The target is a dTTP/UTP pyrophosphatase from Clostridia, or possibly one domain of it: MRIILASGSPRRVELLKQFVNAIDIIPSSIEEKISSIDQPKQAVMALAYEKGMQVALKYPDALVIASDTVVYKDVILGKPEDYEDAKRMLKLLNNATHDVFTGIALICLDRGLKIVDYERTGVTFNELSDNMICDYLDTGEPFDKAGAYGIQGHGALLVNGIEGDFFNVMGLPLSKLNTMLIQHYNLNLMKRGD

The starting design is an 88-residue minibinder: GRGPEDYRVALPGADYEGDLDDTDDPDAPKLVLPFGPDEAEELRPFLRELNERARRIDPDARRMMLTEEQIERAAERLEREAERRRRR

The two are predicted to dock like this:
């Protein structure tokens, strides 16, 4: 069965390629607007579903994997619009605990099967000086990531701790994904790849 | 997440012409969502949001859209389960 990742995210590609040697990467063209849905779990599920369906309609015989990630602290934080927005987000997250939500959609239209789920991870930031926030912004890492940070790379220096799945914070909750694959598609990532 | 709200609801697809109350039909197209009884009131608006997003992708939308009857039956099943839990 052909497997397609409906994401251009380098982090998601890297994570999934560890387990699936023959994966096609076909980014969705859906505009990534924050949903009108206020609840973060529903927002990421809806957008993951939309991204997955866009690709699955073109490739109905494939298993399409799609996801969407937001950071939540009182409101949903998507990707920053610019430098000042990224700085604002990092100040909001500073010295506090926030949630990361990732929605997952697994869709194969020829099998008539659409599975949507989500994962939540708690993340606590260190107390960061203004200089450290600016130093992180200068790396360029924040600008394509929800909440203006990624836990991998230089963003590892921002985080004091997590509660839950680490890979969810990177944008693809591997444990939840594999559970969904085993249960609904009889696919086990433990047995694929090499 | 995992927990009480991590229950799943399965829905036949819009092209399914069988018994909408038969959730065990192996040939029925399925949409599986993590909605439990504690989230019963949230299911209808979420399903309508999925329909709206599907319409933006495919104007014909028949393979992607749930009917209002399917939405109501799924919500009613979840509401009945929520009521049973409250009575215990």
């Amino acid at each position: 069965m052909r497997i397609i990742l409906a994401s251009g995210s380098p982090r998601r590609v890297e994570l999934l390629k560890q387990f699936v040697n023959a994966i096609d990467i076909i980014p969705s063209s859906i505009e990534e607007k924050i949903s009108s849905i206020d609840q973060p779990k529903q927002a990421v599920m809806a957008l993951a579903y939309e991204k997955g369906m866009q690709v699955a309609l073109k490739y109905p015989d494939a298993l399409v994997i799609a996801s969407d990630t937001v950071v939540y602290k009182d409101v949903i934080l998507g990707k920053p619009e610019d430098y000042e927005d990224a700085k604002r987000m990092l100040k909001l997250l500073n010295n506090a605990t926030h949630d990361v939500f990732t929605g997952i959609a697994l869709i194969c239209l020829d099998r008539g099967l659409k599975i949507v789920d989500y994962e939540r991870t708690g993340v606590t930031f260190n107390e960061l000086s203004d200089n450290m926030i600016c130093d992180y912004l200068d790396t360029g890492e924040p600008f394509d990531k929800a909440g203006a940070y990624g836990i991998q790379g230089h963003g590892a220096l921002l985080v004091n701790g997590i509660e839950g799945d680490f890979f969810n914070v990177m944008g693809l909750p591997l444990s939840k994904l594999n559970t969904m694959l085993i249960q609904h598609y009889n696919l086990n990532l433990m047995k694929r790849g090499d | 997440g995992r927990g009480p709200e991590d229950y799943r609801v399965a829905l036949p697809g819009a092209d399914y012409e069988g018994d909408l109350d038969d959730t065990d039909d192996p040939d029925a197209p399925k949409l599986v969502l993590p909605f439990g009884p504690d989230e019963a009131e949230e299911l209808r608006p979420f399903l309508r949001e999925l329909n709206e997003r599907a319409r933006r992708i495919d104007p014909d939308a028949r393979r992607m859209m749930l009917t209002e009857e399917q939405i109501e039956r799924a919500a009613e099943r979840l509401e009945r389960e929520a009521e049973r839990r409250r009575r215990r």

The site combines a target strand, Gly112 to Tyr118, with a helix running from Lys41 to Leu57. The binder's second strand pairs with the target strand through the backbone of Lys30 and Val32, while its first helix lies against the target helix. All structures and outcomes here are computed, not measured, and real binding may differ. Each step mutates the best design so far, called the parent, and is compared with it.

## Step 1: D6E + R8N + V32L

Binder Asp6 has no steady contact, and Arg8 forms a salt bridge with target Asp117 while lying near the like-charged Lys176. Binder Val32 hydrogen-bonds through its backbone to target Lys114 and Val116 and packs against Ile115 and His184.

Predicted affinity is essentially unchanged, and the parent stays. Leu32 keeps those contacts and adds target Leu113, while Glu6 and Asn8 make no lasting contact. Strand pairing uses the backbone, which probably explains why a larger aliphatic side chain is tolerated.

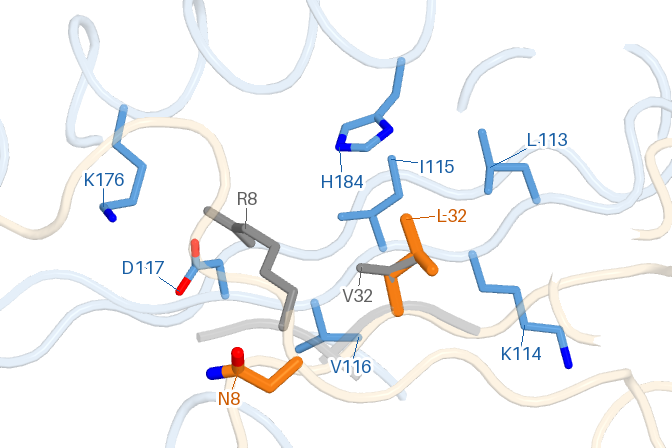
V32L and R8N near target Leu113 to Asp117, Lys176 and His184, with old side chains gray, new ones orange and target residues blue. Throughout, dashed lines are the polar contacts of just the one model drawn; the discussion ignores those that don't recur across predictions.

## Step 2: E39D + E49M

Binder Glu39 forms a salt bridge with target Lys41, and binder Glu49 rests against target Ile37.

The pair has no clear effect on predicted binding and is not kept. Asp39 preserves the salt bridge, and Met49 touches target Ala46 as well as Ile37. Contacts lost elsewhere, including binder Phe46 with target Ala46, may offset that gain.

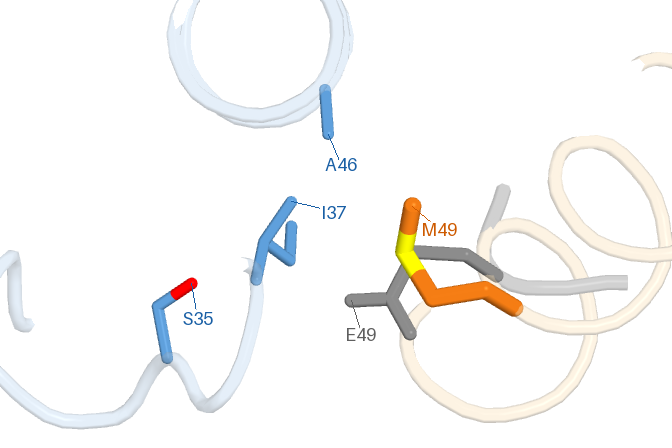
E49M beside target Ser35, Ile37 and Ala46.

## Step 3: D6L + F35Q

Binder Asp6 has no regular partner, whereas Phe35 packs against target Met45.

Predicted affinity decreases sharply, so both mutations are dropped. Leu6 only grazes target Asp117 and Gln183, and Gln35 holds no contact. Replacing an aromatic ring with a polar amide beside a methionine is the likelier cause, although it is not tested alone.

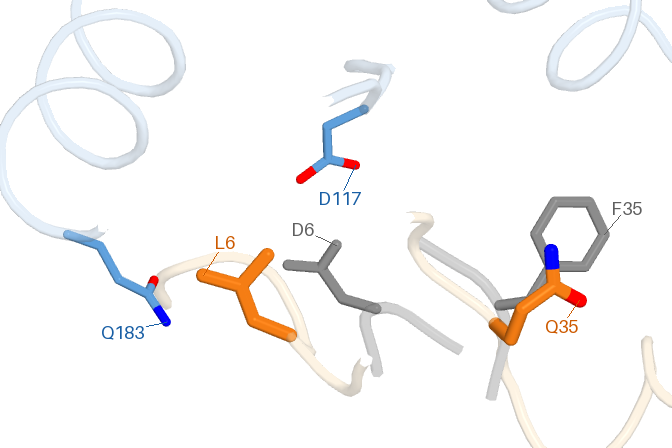
D6L and F35Q with target Asp117 and Gln183, the old binder superposed on the new pose.

## Step 4: D6N + E42A + L50V

Alongside another change at Asp6, this step alters binder Glu42, which hydrogen-bonds to target Gln42, and binder Leu50, which sits against target Ala46 and Tyr49.

The combination is predicted to impair binding and is discarded. Asn6 remains free, and Ala42 cannot make the hydrogen bond. Val50 keeps both partners, but binder Arg53 loses target Ala46 and binder Ile57 loses target Met53. The missing bond and looser helix packing could each contribute.

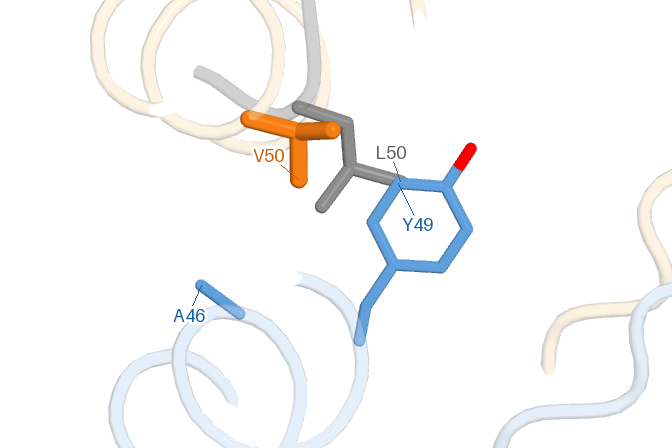
L50V against target Ala46 and Tyr49.

## Step 5: F46I + R53M

Binder Phe46 covers target Gln42, Met45 and Ala46. Binder Arg53 packs against target Ala46 and Glu50, forms a salt bridge with Glu50 and hydrogen-bonds to Ser35.

These mutations are expected to hurt, and the parent is retained. Ile46 reaches only Gln42. Met53 keeps the packing but neither polar interaction, and the salt bridge from binder Glu39 to target Lys41 also disappears. Both the ring's breadth and the arginine's charge may matter.

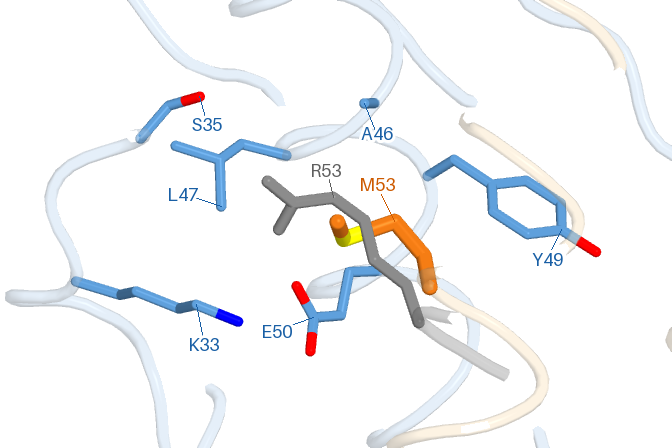
R53M among target Ser35, Ala46, Glu50 and their neighbors.

## Step 6: L31V + F35K + I57D

Binder Leu31 lies against target Lys114, Phe35 against target Met45, and Ile57 against target Glu50, Met53 and Gln54.

The set is predicted to destabilize the complex severely and is rejected. No reliable pose emerges, so the new contacts are unknown. Plausibly, two charges are poorly accommodated where hydrophobic side chains sat, and Asp57 may also be repelled by target Glu50.

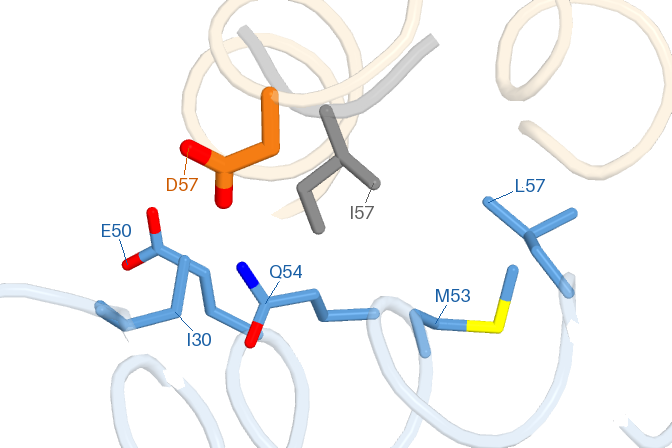
I57D near target Glu50, Met53, Gln54 and Leu57.

## Step 7: K30R + M64Y

Binder Lys30 pairs through its backbone with target Gly112 and Lys114 and leans on Leu113. Binder Met64, in a loop, touches target Met53 and Leu57 and makes a backbone hydrogen bond to Tyr49.

Predicted affinity increases, and this variant becomes the parent. Arg30 reproduces the lysine's contacts. Tyr64 keeps Met53 and Leu57, extends to target Leu109, and has a backbone hydrogen bond with Lys114 in place of the one with Tyr49. Binder Ile57 also gains target Leu57. The ring may fill this hydrophobic patch more fully than methionine, though the two mutations are not separated here.

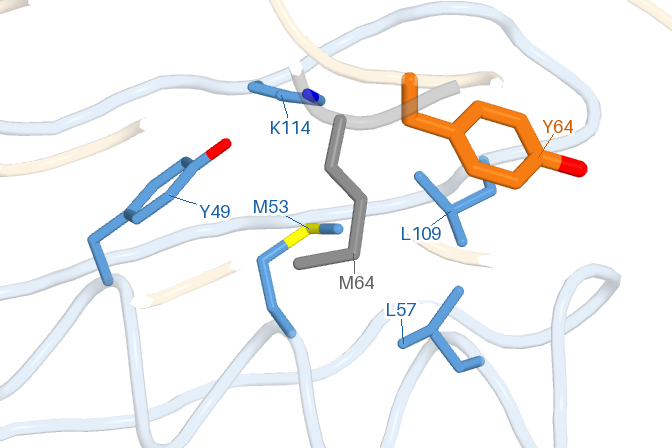
M64Y with target Tyr49, Met53, Leu57, Leu109 and Lys114.

## Step 8: G3R + P12F + L31I

Binder Gly3 and Pro12 are loop residues without stable target contacts, and Leu31 rests on target Lys114.

Binding is predicted to stay about the same, so nothing is carried forward. Arg3 finds no partner, Phe12 merely brushes target Asp117, and Ile31 takes over the leucine's contact. The interface gains little, consistent with the outcome.

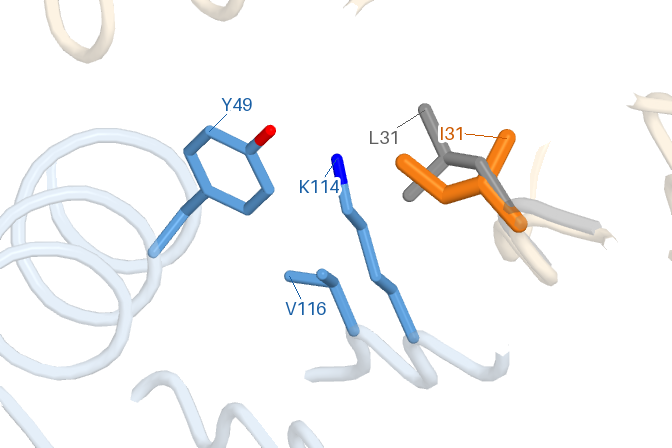
L31I beside target Tyr49, Lys114 and Val116.

## Step 9: R30H + E49R

Binder Arg30 provides strand pairing and packs against target Leu113, while binder Glu49 contacts target Ile37.

Predicted affinity decreases, leaving the parent in place. His30 retains the backbone bonds but loses Leu113. Arg49 gives up Ile37 for target Ala46 and a salt bridge with Asp38. The lost packing may be responsible, and the new salt bridge is not enough to rescue the variant.

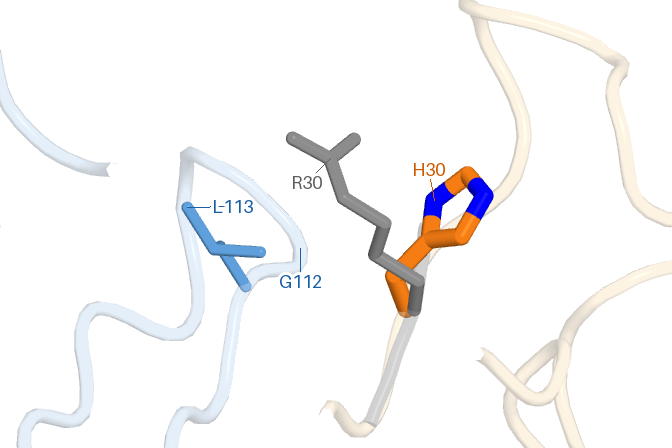
R30H next to target Gly112 and Leu113.

## Step 10: R53K + D58V + Y64D

Binder Arg53 packs against target Ala46 and pairs with Glu50, and Asp58 lightly touches target Leu57. Binder Tyr64 spans target Met53, Leu57 and Leu109, with a backbone hydrogen bond to Lys114.

Together the mutations are predicted to destabilize the complex, and none is kept. Lys53 preserves the packing and salt bridge, and Val58 remains marginal. Asp64 holds only Met53, which suggests that a short, charged side chain on this hydrophobic patch is the main cost.

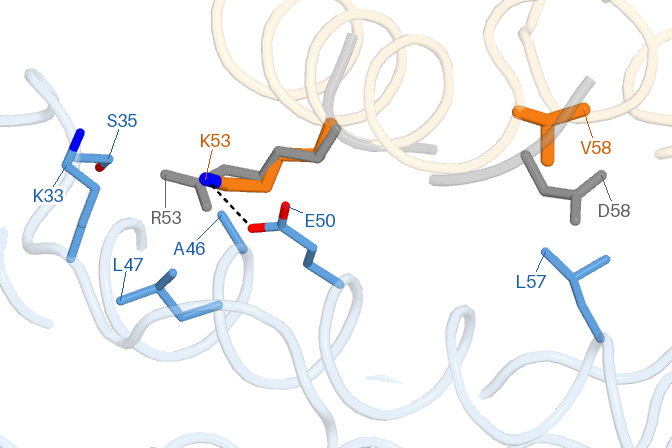
R53K and D58V near target Ala46, Glu50 and Leu57.

## Step 11: E42D + R53D

In this parent, binder Glu42 hydrogen-bonds to target Gln39 and Gln42. Binder Arg53 supplies the positive partner for target Glu50.

The pair is expected to hurt badly and is dropped. The shorter Asp42 scarcely reaches Gln42. Asp53 finds a salt bridge with target Lys33 but sets its negative charge beside Glu50. That repulsion, together with the lost hydrogen bonds, probably explains the large effect.

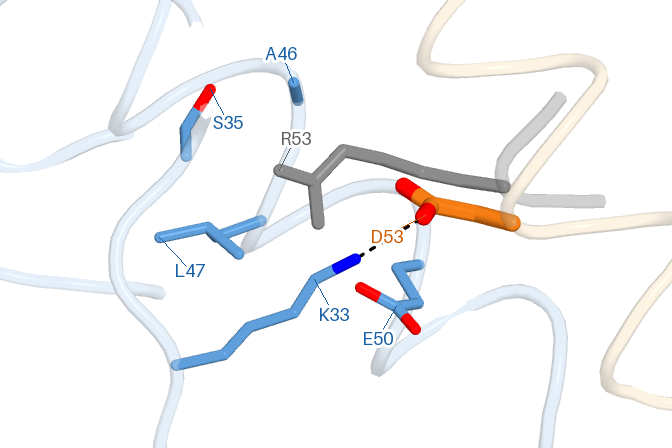
R53D with target Lys33, Ser35, Ala46 and Glu50.

## Step 12: P12F + A54L

Binder Pro12 has no steady partner, and Ala54 makes only glancing contact with target Tyr49.

Predicted affinity holds level, and the parent is unchanged. Leu54 packs against target Tyr49 and Met53, while Phe12 stays unengaged. Binder Tyr7 loses the contacts it has in the parent with target Gly112 and Lys114, perhaps cancelling the added packing.

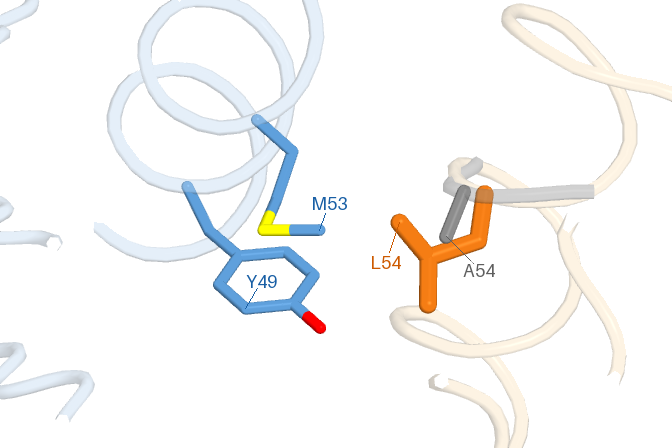
A54L facing target Tyr49 and Met53.

## Step 13: L31I + A54L + L66V

Binder Leu31 contacts target Lys114, Ala54 just reaches target Tyr49, and Leu66 has no lasting target contact.

This combination is predicted to improve binding and becomes the new parent. Ile31 touches both Tyr49 and Lys114, Leu54 packs against target Met53, and Val66 stays off the interface. L31I and A54L each appeared earlier in variants with no predicted gain. They may work together around Tyr49 and Met53, or Val66 may act indirectly through the binder's fold.

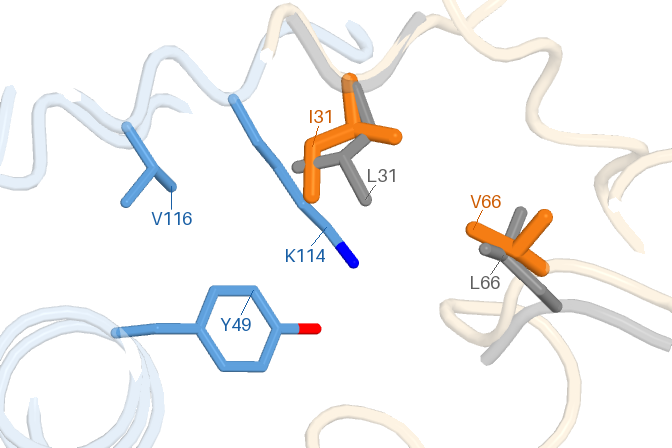
L31I and L66V, with target Tyr49, Lys114 and Val116.

## Step 14: R8I + P12F + R62P

None of binder Arg8, Pro12 and Arg62 contacts the target steadily in the current parent.

The mutations are predicted to stabilize the complex, and all three are carried forward. Phe12 now packs against target Gly112 and Lys114, while Ile8 and Pro62 make no steady contact. Binder Tyr7 leaves Gly112 and Lys114 to hydrogen-bond with target Asp117, and binder Arg2 gains a hydrogen bond to target Tyr118. P12F brought no predicted gain in steps 8 and 12, so any benefit seems to depend on the accompanying changes, perhaps through a rearranged N-terminal segment.

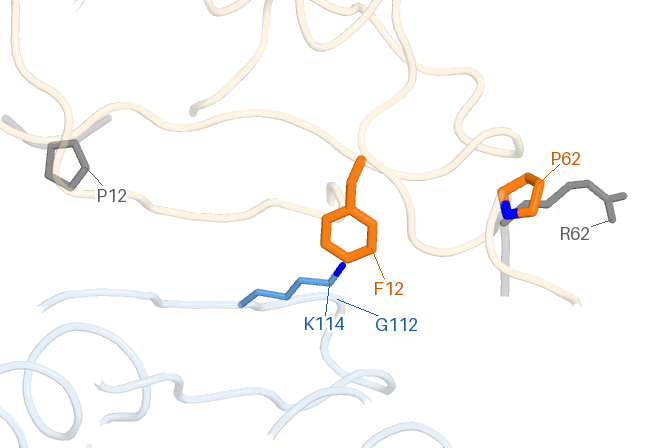
P12F and R62P with target Gly112 and Lys114, the old binder superposed on the new pose.

## Step 15: F12Y + L50Y + I57V

Binder Phe12 lies on target Gly112 and Lys114, Leu50 on target Ala46 and Tyr49, and Ile57 on target Met53, Gln54 and Leu57.

Predicted affinity decreases steeply, and the variant is set aside. Its pose is too uncertain to assign contacts. Tyr50 may crowd the space between the helices and Val57 may leave a gap, but a role for Tyr12 cannot be excluded.

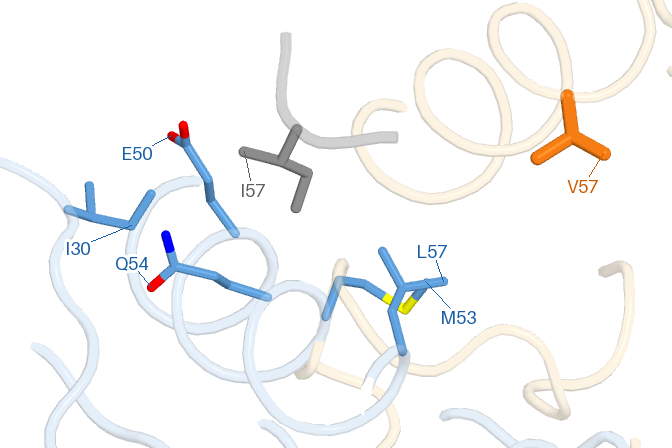
I57V near target Glu50, Met53, Gln54 and Leu57, the variant superposed on the earlier design's pose.

## Step 16: R30K + I31L

Both mutations restore starting residues. Binder Arg30 pairs with the target strand and touches Leu113, and Ile31 contacts target Tyr49 and Lys114.

Predicted binding barely moves, and the parent stays. Lys30 keeps the backbone bonds without Leu113, and Leu31 keeps only Lys114. These side-chain contacts appear dispensable here, which points to Tyr64 as the likelier source of the gain in step 7.

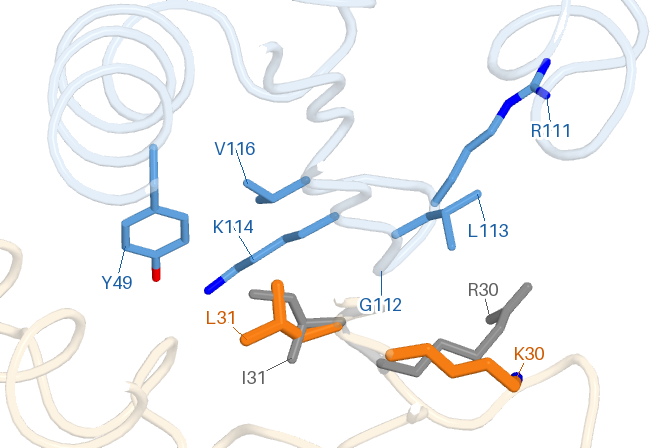
R30K and I31L beside target Tyr49, Arg111 to Lys114, and Val116.

## The final design

The best design comes from step 14 and carries R8I + P12F + K30R + L31I + A54L + R62P + M64Y + L66V. Its modelled interface is confident, and its predicted affinity is far higher than that of the starting design.

Final sequence: GRGPEDYIVALFGADYEGDLDDTDDPDAPRIVLPFGPDEAEELRPFLRELNERLRRIDPDAPRYMVTEEQIERAAERLEREAERRRRR

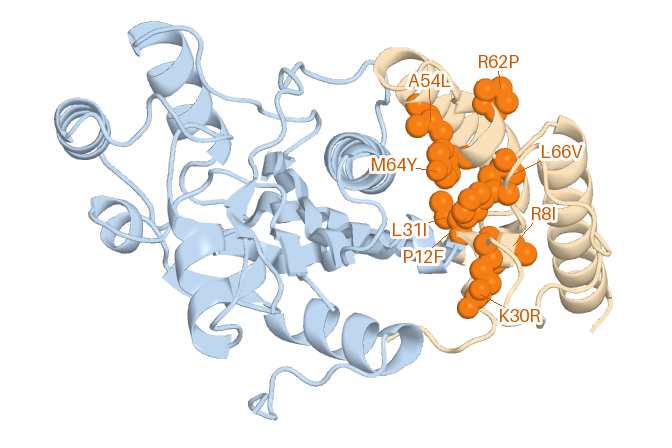
The whole final complex, with the target pale blue, the binder pale orange and side chains that differ from the start as orange spheres.

## What the target wants

The predictions favor a binder strand that pairs with target Gly112, Lys114 and Val116 through positions 30 and 32. Conservative swaps are tolerated there: Arg or Lys at 30, Ile or Leu at 31, and Val or Leu at 32.

Along the target helix, they favor hydrophobic side chains of matching size: Phe35 and Phe46 over target Met45, Leu50 against Ala46 and Tyr49, and Leu54 and Ile57 against Met53. Binder Tyr64 suits the patch formed by target Met53, Leu57 and Leu109, and Phe12 can cover Gly112 and Lys114 in a suitable context. The preferred polar pairings are an acid at binder position 39 for target Lys41, binder Glu42 for target Gln42, and binder Arg53 for target Glu50.

Most of these preferences are inferred from mutations made in groups. With that limit, the predictions argue against polar or charged residues at binder position 35, an acid at 53, 57 or 64, shorter side chains at 42 or 46, and a change in size at 50.